# Fitting a helical minibinder to PaaJ

The site on the phenylacetate-CoA oxygenase subunit PaaJ from Thermoactinomycetaceae posed a mixed chemical problem. Its strands and loops set glutamates beside aromatic rings, prolines and isoleucines, so a binder had to accommodate charged and nonpolar groups close together. All structures and binding changes described here were computed, and none was measured.

Target sequence: MTSLEKQVGKALQEVKDPEIPTVSIVELGMVNRITSEKGYVQVEITPTFVGCPALDLIAKDVEKTLLQLEEVDQVKVSFVMDPPWTSDRITEEGRKKLTSFGIAPPEKWGMSHQVPKCPFCGGREGEIENLFGPTACRSIFYCKRCHQPFEGMKPI

Starting binder, 88 residues: GRDERRRRYLRLFRRIFRYVRRYARYNARIIRNFIETVIRLFRRLMGDDLADILQEQFDFILRRNGNDADALFDFFEFLFDFLVRFLQ

Structure prediction before any mutation:
């Protein structure tokens, strides 16, 4: 990775998910590839699900953020579905931030549980309220242990 | 406590409302689905009496307007304004 590509990666930590403003697109594991050629920067982003309505907002925020770097003249944001996003791509810091925001992070592959861990009490007594959360990758649960509603991310 | 529980409900309701306004404003099916979810969650928090009143108001909108996205969104705005004032 070039020095510019390292700077770009660091700057992308400031690009937050529009629906979870404490978590960056880097922490959600959405940044697939960064390349640069003489001030022309390309960022490959893999969305968390097909048809995510926030992609235009993310692209604009990436472009705005990267164009503030002195060595960047032009930015191209590409959305790719190959390789597909998987929930294991979420970083440890991303998982902490999701939990603090009231969203149960997805279980890691090989540790599958039917009921997500409640981000407020730690119990696994959630009942599904709505399979269609605010985005297609999340569901709404009601915790029967602490009586709090929470969102849970679906493992993929 | 009770204040913390209400704040967590309000945070979720704000996320739901922001999503619908920003991304699903003209999608009657999505708006309806979230109205139903919000009323069910309100019932869990506050019991049947007020939730039944909200449900009856929503049922009236459905009978009069069908799945008109504008009418459903107007009701959702009313519901959200009520929830913020009531739970705050």
């Amino acid at each position: 990775m070039t020095s510019l590509e390292k700077q770009v990666g660091k700057a992308l930590q400031e690009v937050k998910d529009p629906e979870i403003p404490t978590v960056s697109i880097v922490e959600l594991g959405m940044v697939n590839r960064i390349t640069s050629e003489k001030g022309y920067v390309q960022v490959e982003i893999t969305p968390t699900f097909v048809g995510c309505p926030a992609l235009d907002l993310i692209a604009k925020d990436v472009e705005k953020t990267l164009l503030q770097l002195e060595e960047v003249d032009q930015v191209k944001v590409s959305f790719v579905m190959d390789p597909p996003w998987t929930s294991d791509r979420i970083t440890e810091e991303g998982r902490k931030k999701l939990t603090s925001f009231g969203i149960a992070p997805p279980e890691k592959w090989g540790m599958s549980h039917q009921v997500p861990k409640c981000p407020f009490c730690g119990g696994r007594e959630g009942e599904i309220e709505n399979l269609f959360g605010p985005t297609a990758c999340r569901s709404i649960f009601y915790c029967k242990r602490c009586h709090q509603p929470f969102e849970g991310m679906k493992p993929i | 406590g009770r204040d913390e529980r209400r704040r967590r409900y309000l945070r979720l309701f704000r996320r739901i409302f922001r999503y619908v306004r920003r991304y699903a404003r003209y999608n009657a099916r999505i708006i309806r689905n979230f109205i139903e979810t919000v009323i069910r969650l309100f019932r869990r928090l506050m019991g049947d009496d007020l939730a039944d009143i909200l449900q009856e108001q929503f049922d009236f909108i459905l009978r009069r307007n069908g799945n008109d996205a504008d009418a459903l969104f107007d009701f959702f705005e009313f519901l959200f304004d009520f929830l913020v004032r009531f739970l705050q």

The binder faced the site with helices 1 and 2. Each candidate was built on the baseline, the best design up to that point.

## 1. Y19I + R22V + L41R

Per the model, binding after Y19I + R22V + L41R moved sharply downward. No reliable pose emerged. Binder Y19 had rested on target P134 and L41 on target E129 and P149, while R22 only grazed the surface. The three effects could not be separated, and the baseline stayed.

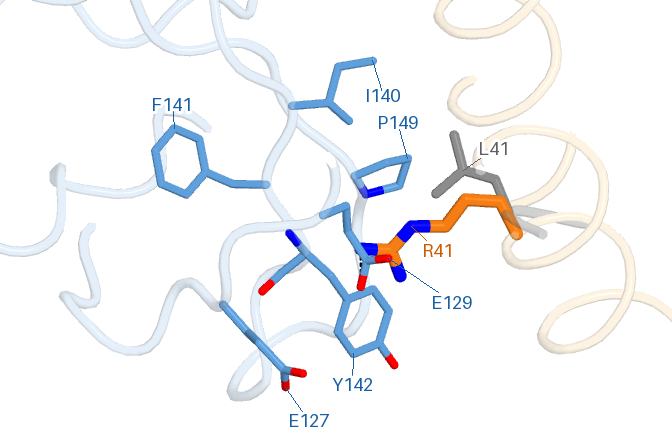
L41R near target E129, Y142 and P149, with the old side chain gray, the new one orange and target residues blue. The close-ups each come from a single predicted structure, whose polar contacts are dashed; some don't hold up in repeat predictions, and the text doesn't count them.

## 2. L12K

L12K cost much of the predicted affinity and left the pose uncertain. The helix 1 leucine had packed against target P149 and E151. Despite that nearby glutamate, a charged lysine probably suited this partly nonpolar spot poorly, and leucine was retained.

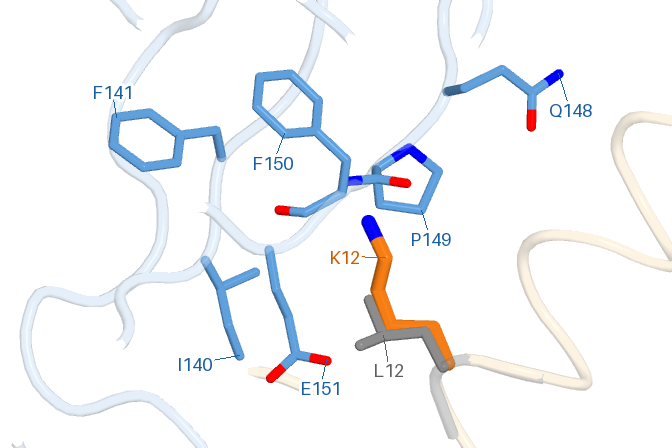
L12K overlaid on the earlier pose, beside target I140, P149 and E151.

## 3. E4I + I30V + F76M

The modelled interaction benefited from E4I + I30V + F76M, and this became the baseline. None of these positions held a lasting target contact before or after. Elsewhere, binder R11 gained packing and a backbone hydrogen bond with target F101, and R15 bonded to the backbone of target E19. The effect was presumably indirect, with no single mutation identifiable as the cause.

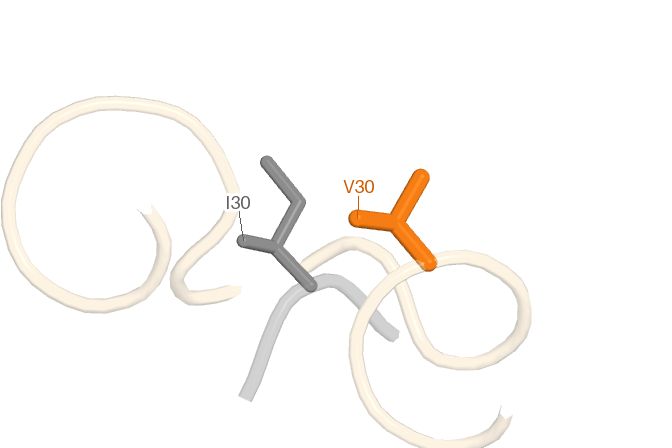
I30V, with no target residue close enough to draw.

## 4. R22Y

With R22Y in place, predicted binding was much stronger, and the mutation was carried forward. Position 22, on helix 1, gave up a salt bridge to target E19 without forming a steady replacement. However, binder L12 and T37 now packed on target I140, and Y19 hydrogen-bonded to the backbone of target G133. Releasing the salt bridge may have let both helices settle better.

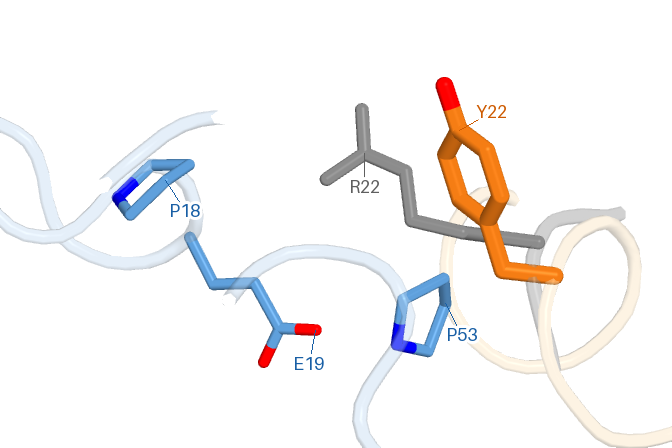
R22Y near target P18, E19 and P53.

## 5. F34Q

Computed binding fell steeply after F34Q, which was dropped. The helix 2 phenylalanine had covered target N130, F132 and I140, whereas glutamine offered only a hydrogen bond to the F132 backbone. Binder Y19 also lost its hold on target F132 and G133. One polar bond apparently could not replace the ring's broad packing.

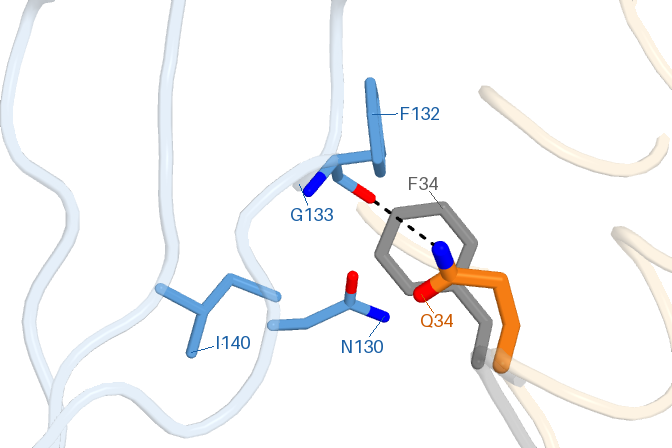
F34Q beside target N130, F132 and I140.

## 6. Y19H

As a result of Y19H, much predicted affinity was lost, so tyrosine stayed. It had packed on target F132 and bonded to the G133 backbone. Histidine instead bonded to target E19 and lay against P134 and T135, while binder R11 left target F101. The shorter ring seemed to favor a different seating of helix 1.

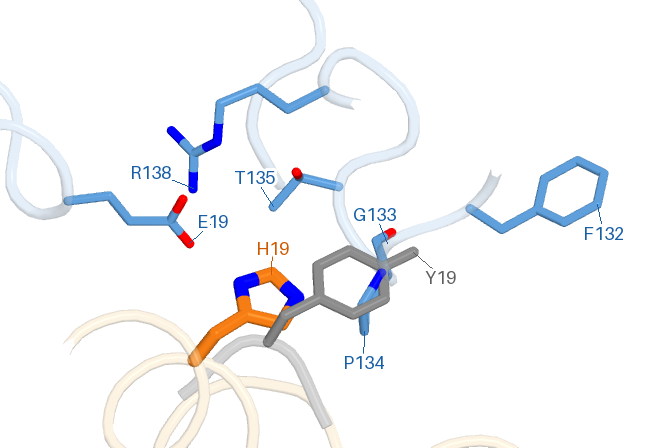
Y19H among target E19, F132, G133, P134 and T135.

## 7. R5A + Y19I + R44K

The modelled interaction suffered badly with R5A + Y19I + R44K, and all three were discarded. Alanine lacked binder R5's hydrogen bonds to target Y142 and H147, and isoleucine lost Y19's contacts with target F132 and G133. Lysine still touched target Y142 but made neither of R44's salt bridges to E127 and E129, perhaps because its compact charged tip spans two carboxylates less readily. Any of these losses could have mattered.

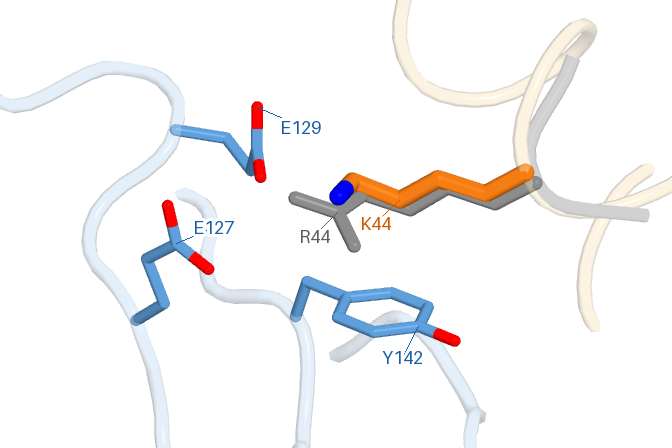
R44K facing target E127, E129 and Y142.

## 8. G1S

With G1S, predicted binding was far weaker, and glycine was kept. Neither residue at this terminal position contacted the target steadily. Binder Y19 lost target F132 and G133, and F34 lost target I140, but the contacts did not explain how so remote a mutation caused this.

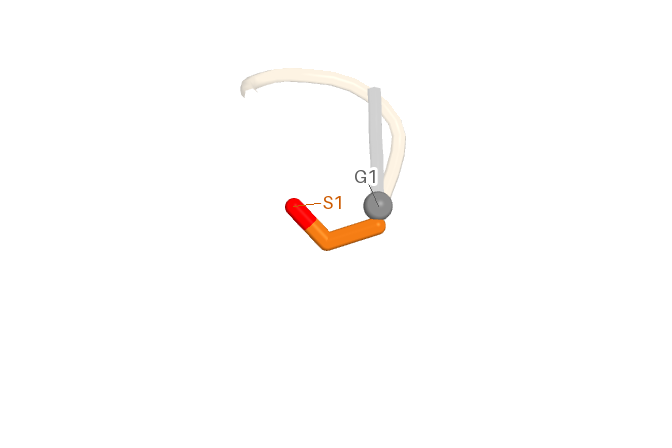
G1S, with no target residue close enough to draw.

## 9. L12V + Y19R + R40Y

After L12V + Y19R + R40Y, modelled binding moved far below the unchanged baseline. Valine kept target P149 but no longer reached I140. Binder R19 kept target F132 and paired with E151, but lost the G133 bond and approached the like-charged R138. Binder Y40 exchanged a salt bridge and backbone bond at target E129 for contacts with E127, I128 and Y142. The new contacts apparently did not repay the combined losses.

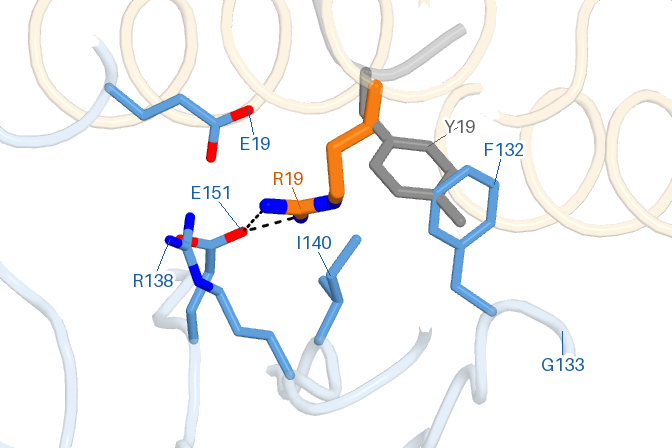
Y19R among target F132, G133, R138 and E151.

## 10. Y23L + F34Y + R44I

Predicted affinity dropped heavily with Y23L + F34Y + R44I, and the set was abandoned. The complex could not be placed with confidence. Leucine could not supply binder Y23's hydrogen bond to target E19, nor isoleucine R44's salt bridges. Tyrosine at 34 added a hydroxyl to a ring that had packed on target F132 and I140, though its separate effect was unknown.

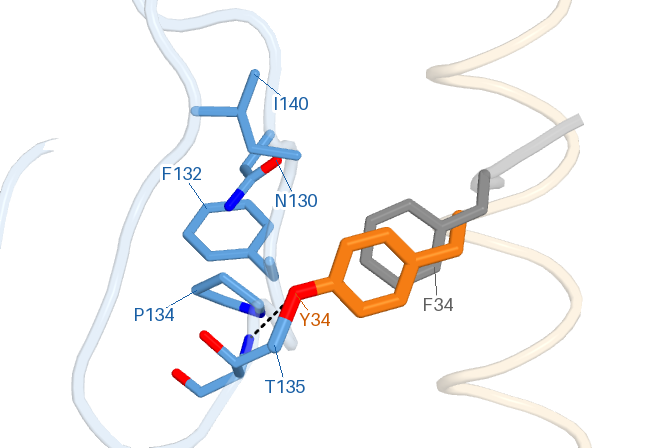
F34Y near target N130, F132 and I140.

## 11. R5E + R11A + I16Q

The computed interaction suffered greatly from R5E + R11A + I16Q, leaving the baseline in place. Binder E5 only brushed target H147 and Q148, and A11 lost R11's hold on target F101. Binder Q16 preserved the isoleucine's contact with target I140, adding P134 and a hydrogen bond to E151. Removing two arginines near an acidic surface plausibly outweighed those additions.

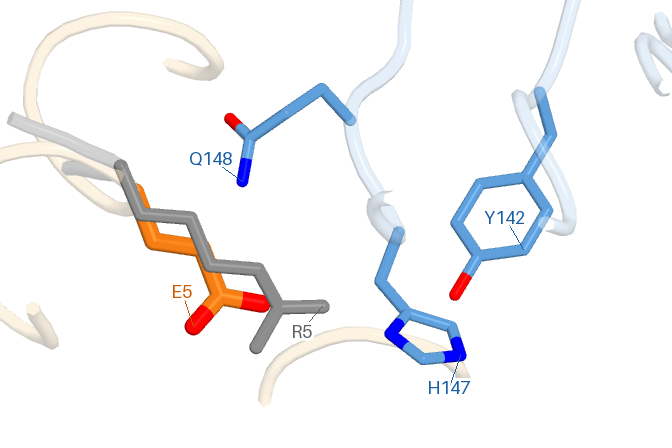
R5E near target Y142, H147 and Q148.

## 12. R5V + N65D

With R5V + N65D, predicted binding was stronger, and the pair entered the baseline. Valine kept only the packing on target Q148, so R5's hydrogen bonds to target Y142 and H147 were dispensable here. Binder R8 gained a hydrogen bond to target Q148, and Y22 came to rest on target P53. Position 65, on helix 3, had no steady target contact either way, but neither mutation was tested alone.

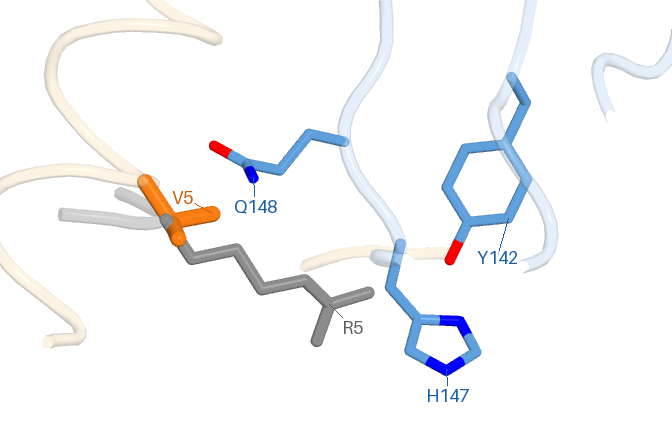
R5V near target Y142, H147 and Q148.

## 13. L12F

Per the model, L12F sent binding sharply downward, and it was not adopted. Phenylalanine kept leucine's contacts with target I140 and P149 and added F150. Yet binder R11 lost target F101, and F34 lost target N130. The bulkier ring may have displaced the helices, gaining local contact at the expense of overall fit.

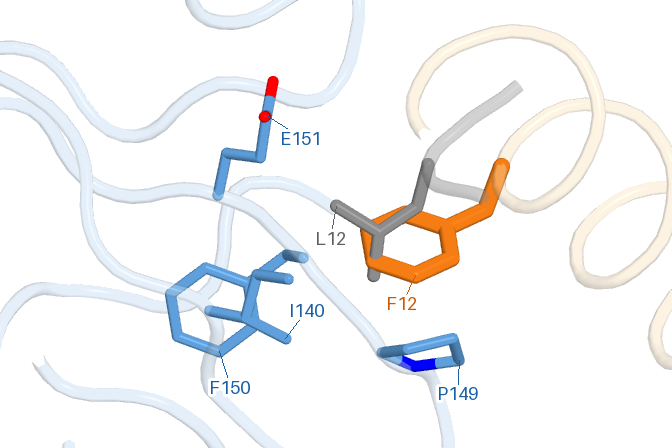
L12F against target I140, P149 and F150.

## 14. I4R + V5R + L12F

Much predicted affinity was lost through I4R + V5R + L12F, so the baseline held. Binder R4 made no lasting contact, and R5 recovered its bonds to target Y142 and H147, while R8 lost its bond to target Q148. Binder F12 again reached target F150, and R11 again left target F101. The two arginines did not rescue L12F.

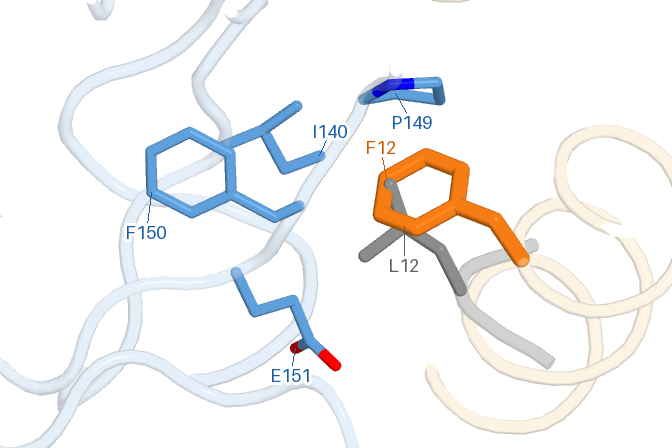
L12F beside target I140, P149, F150 and E151.

## 15. R40S + L41K

The modelled interaction suffered severely with R40S + L41K, and neither was kept. No dependable pose was found. Serine could not reproduce binder R40's salt bridge to target E129, and lysine put a charge where L41 had packed on target E129, Y142 and P149. Either could have unsettled helix 2.

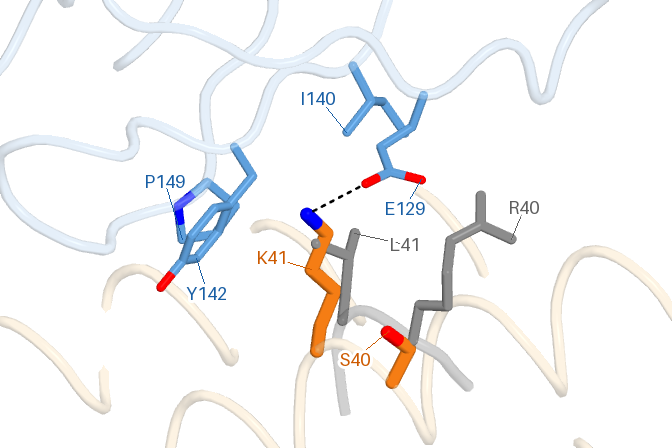
L41K and R40S near target E129, Y142 and P149.

## 16. R8E + L41Q

With R8E + L41Q, predicted binding was far weaker, and both were set aside. The pose was again unresolved. Binder R8 had packed on target F120 and Q148 and hydrogen-bonded to the latter. Glutamate reversed its charge, while glutamine made position 41 polar. Every replacement of L41 had accompanied a lost pose, though always alongside other mutations.

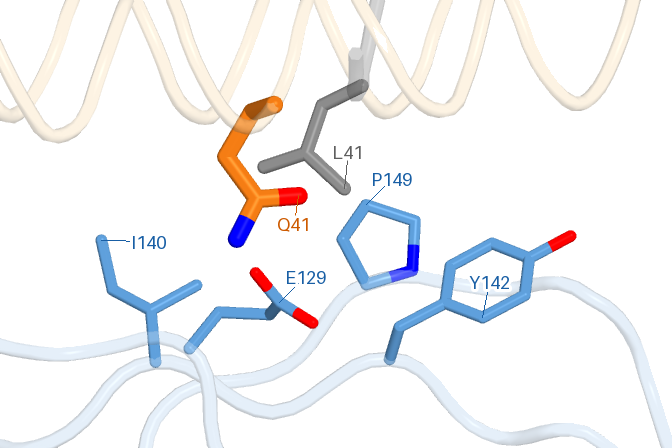
L41Q near target E129, Y142 and P149.

## What the predictions favor

Candidate 12 was the best overall, carrying E4I + R5V + R22Y + I30V + N65D + F76M. Its predicted binding was far better than the starting design's, and its interface was modelled with confidence.

Final binder: GRDIVRRRYLRLFRRIFRYVRYYARYNARVIRNFIETVIRLFRRLMGDDLADILQEQFDFILRRDGNDADALFDFMEFLFDFLVRFLQ

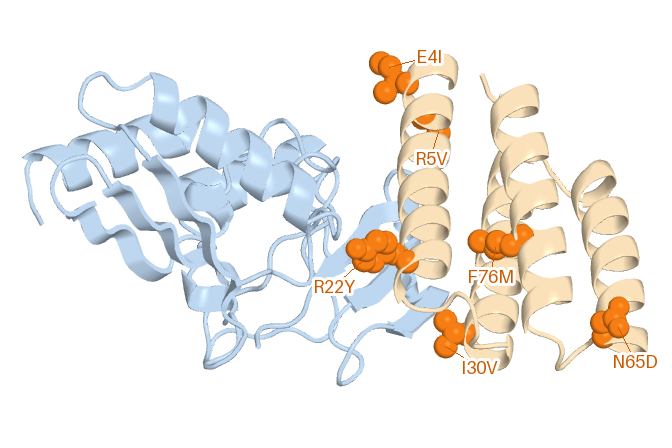
The final complex, with the target pale blue, the binder pale orange and side chains that differ from the start as orange spheres.

The predictions favored a close-fitting nonpolar center. Single mutations supported leucine at binder position 12 against target I140 and P149, phenylalanine at 34 over target F132 and I140, and tyrosine at 19 reaching target F132 and G133. Tyrosine was preferred to arginine at 22, finishing beside binder Y23 on target P53. Binder I16 and L41 extended the nonpolar packing, although neither was tested alone.

Around that center, the favored design used arginines: R40 and R44 for target E129 and E127, R15 for target E151, R11 for target F101 and R8 for target Q148. Their individual contributions remained unresolved, and valine sufficed at position 5.

The predictions argued against charge or extra bulk at 12, glutamine at 34, histidine at 19 and, more tentatively, polar residues at 41. New hydrogen bonds or salt bridges were best avoided when they came at the expense of the central packing.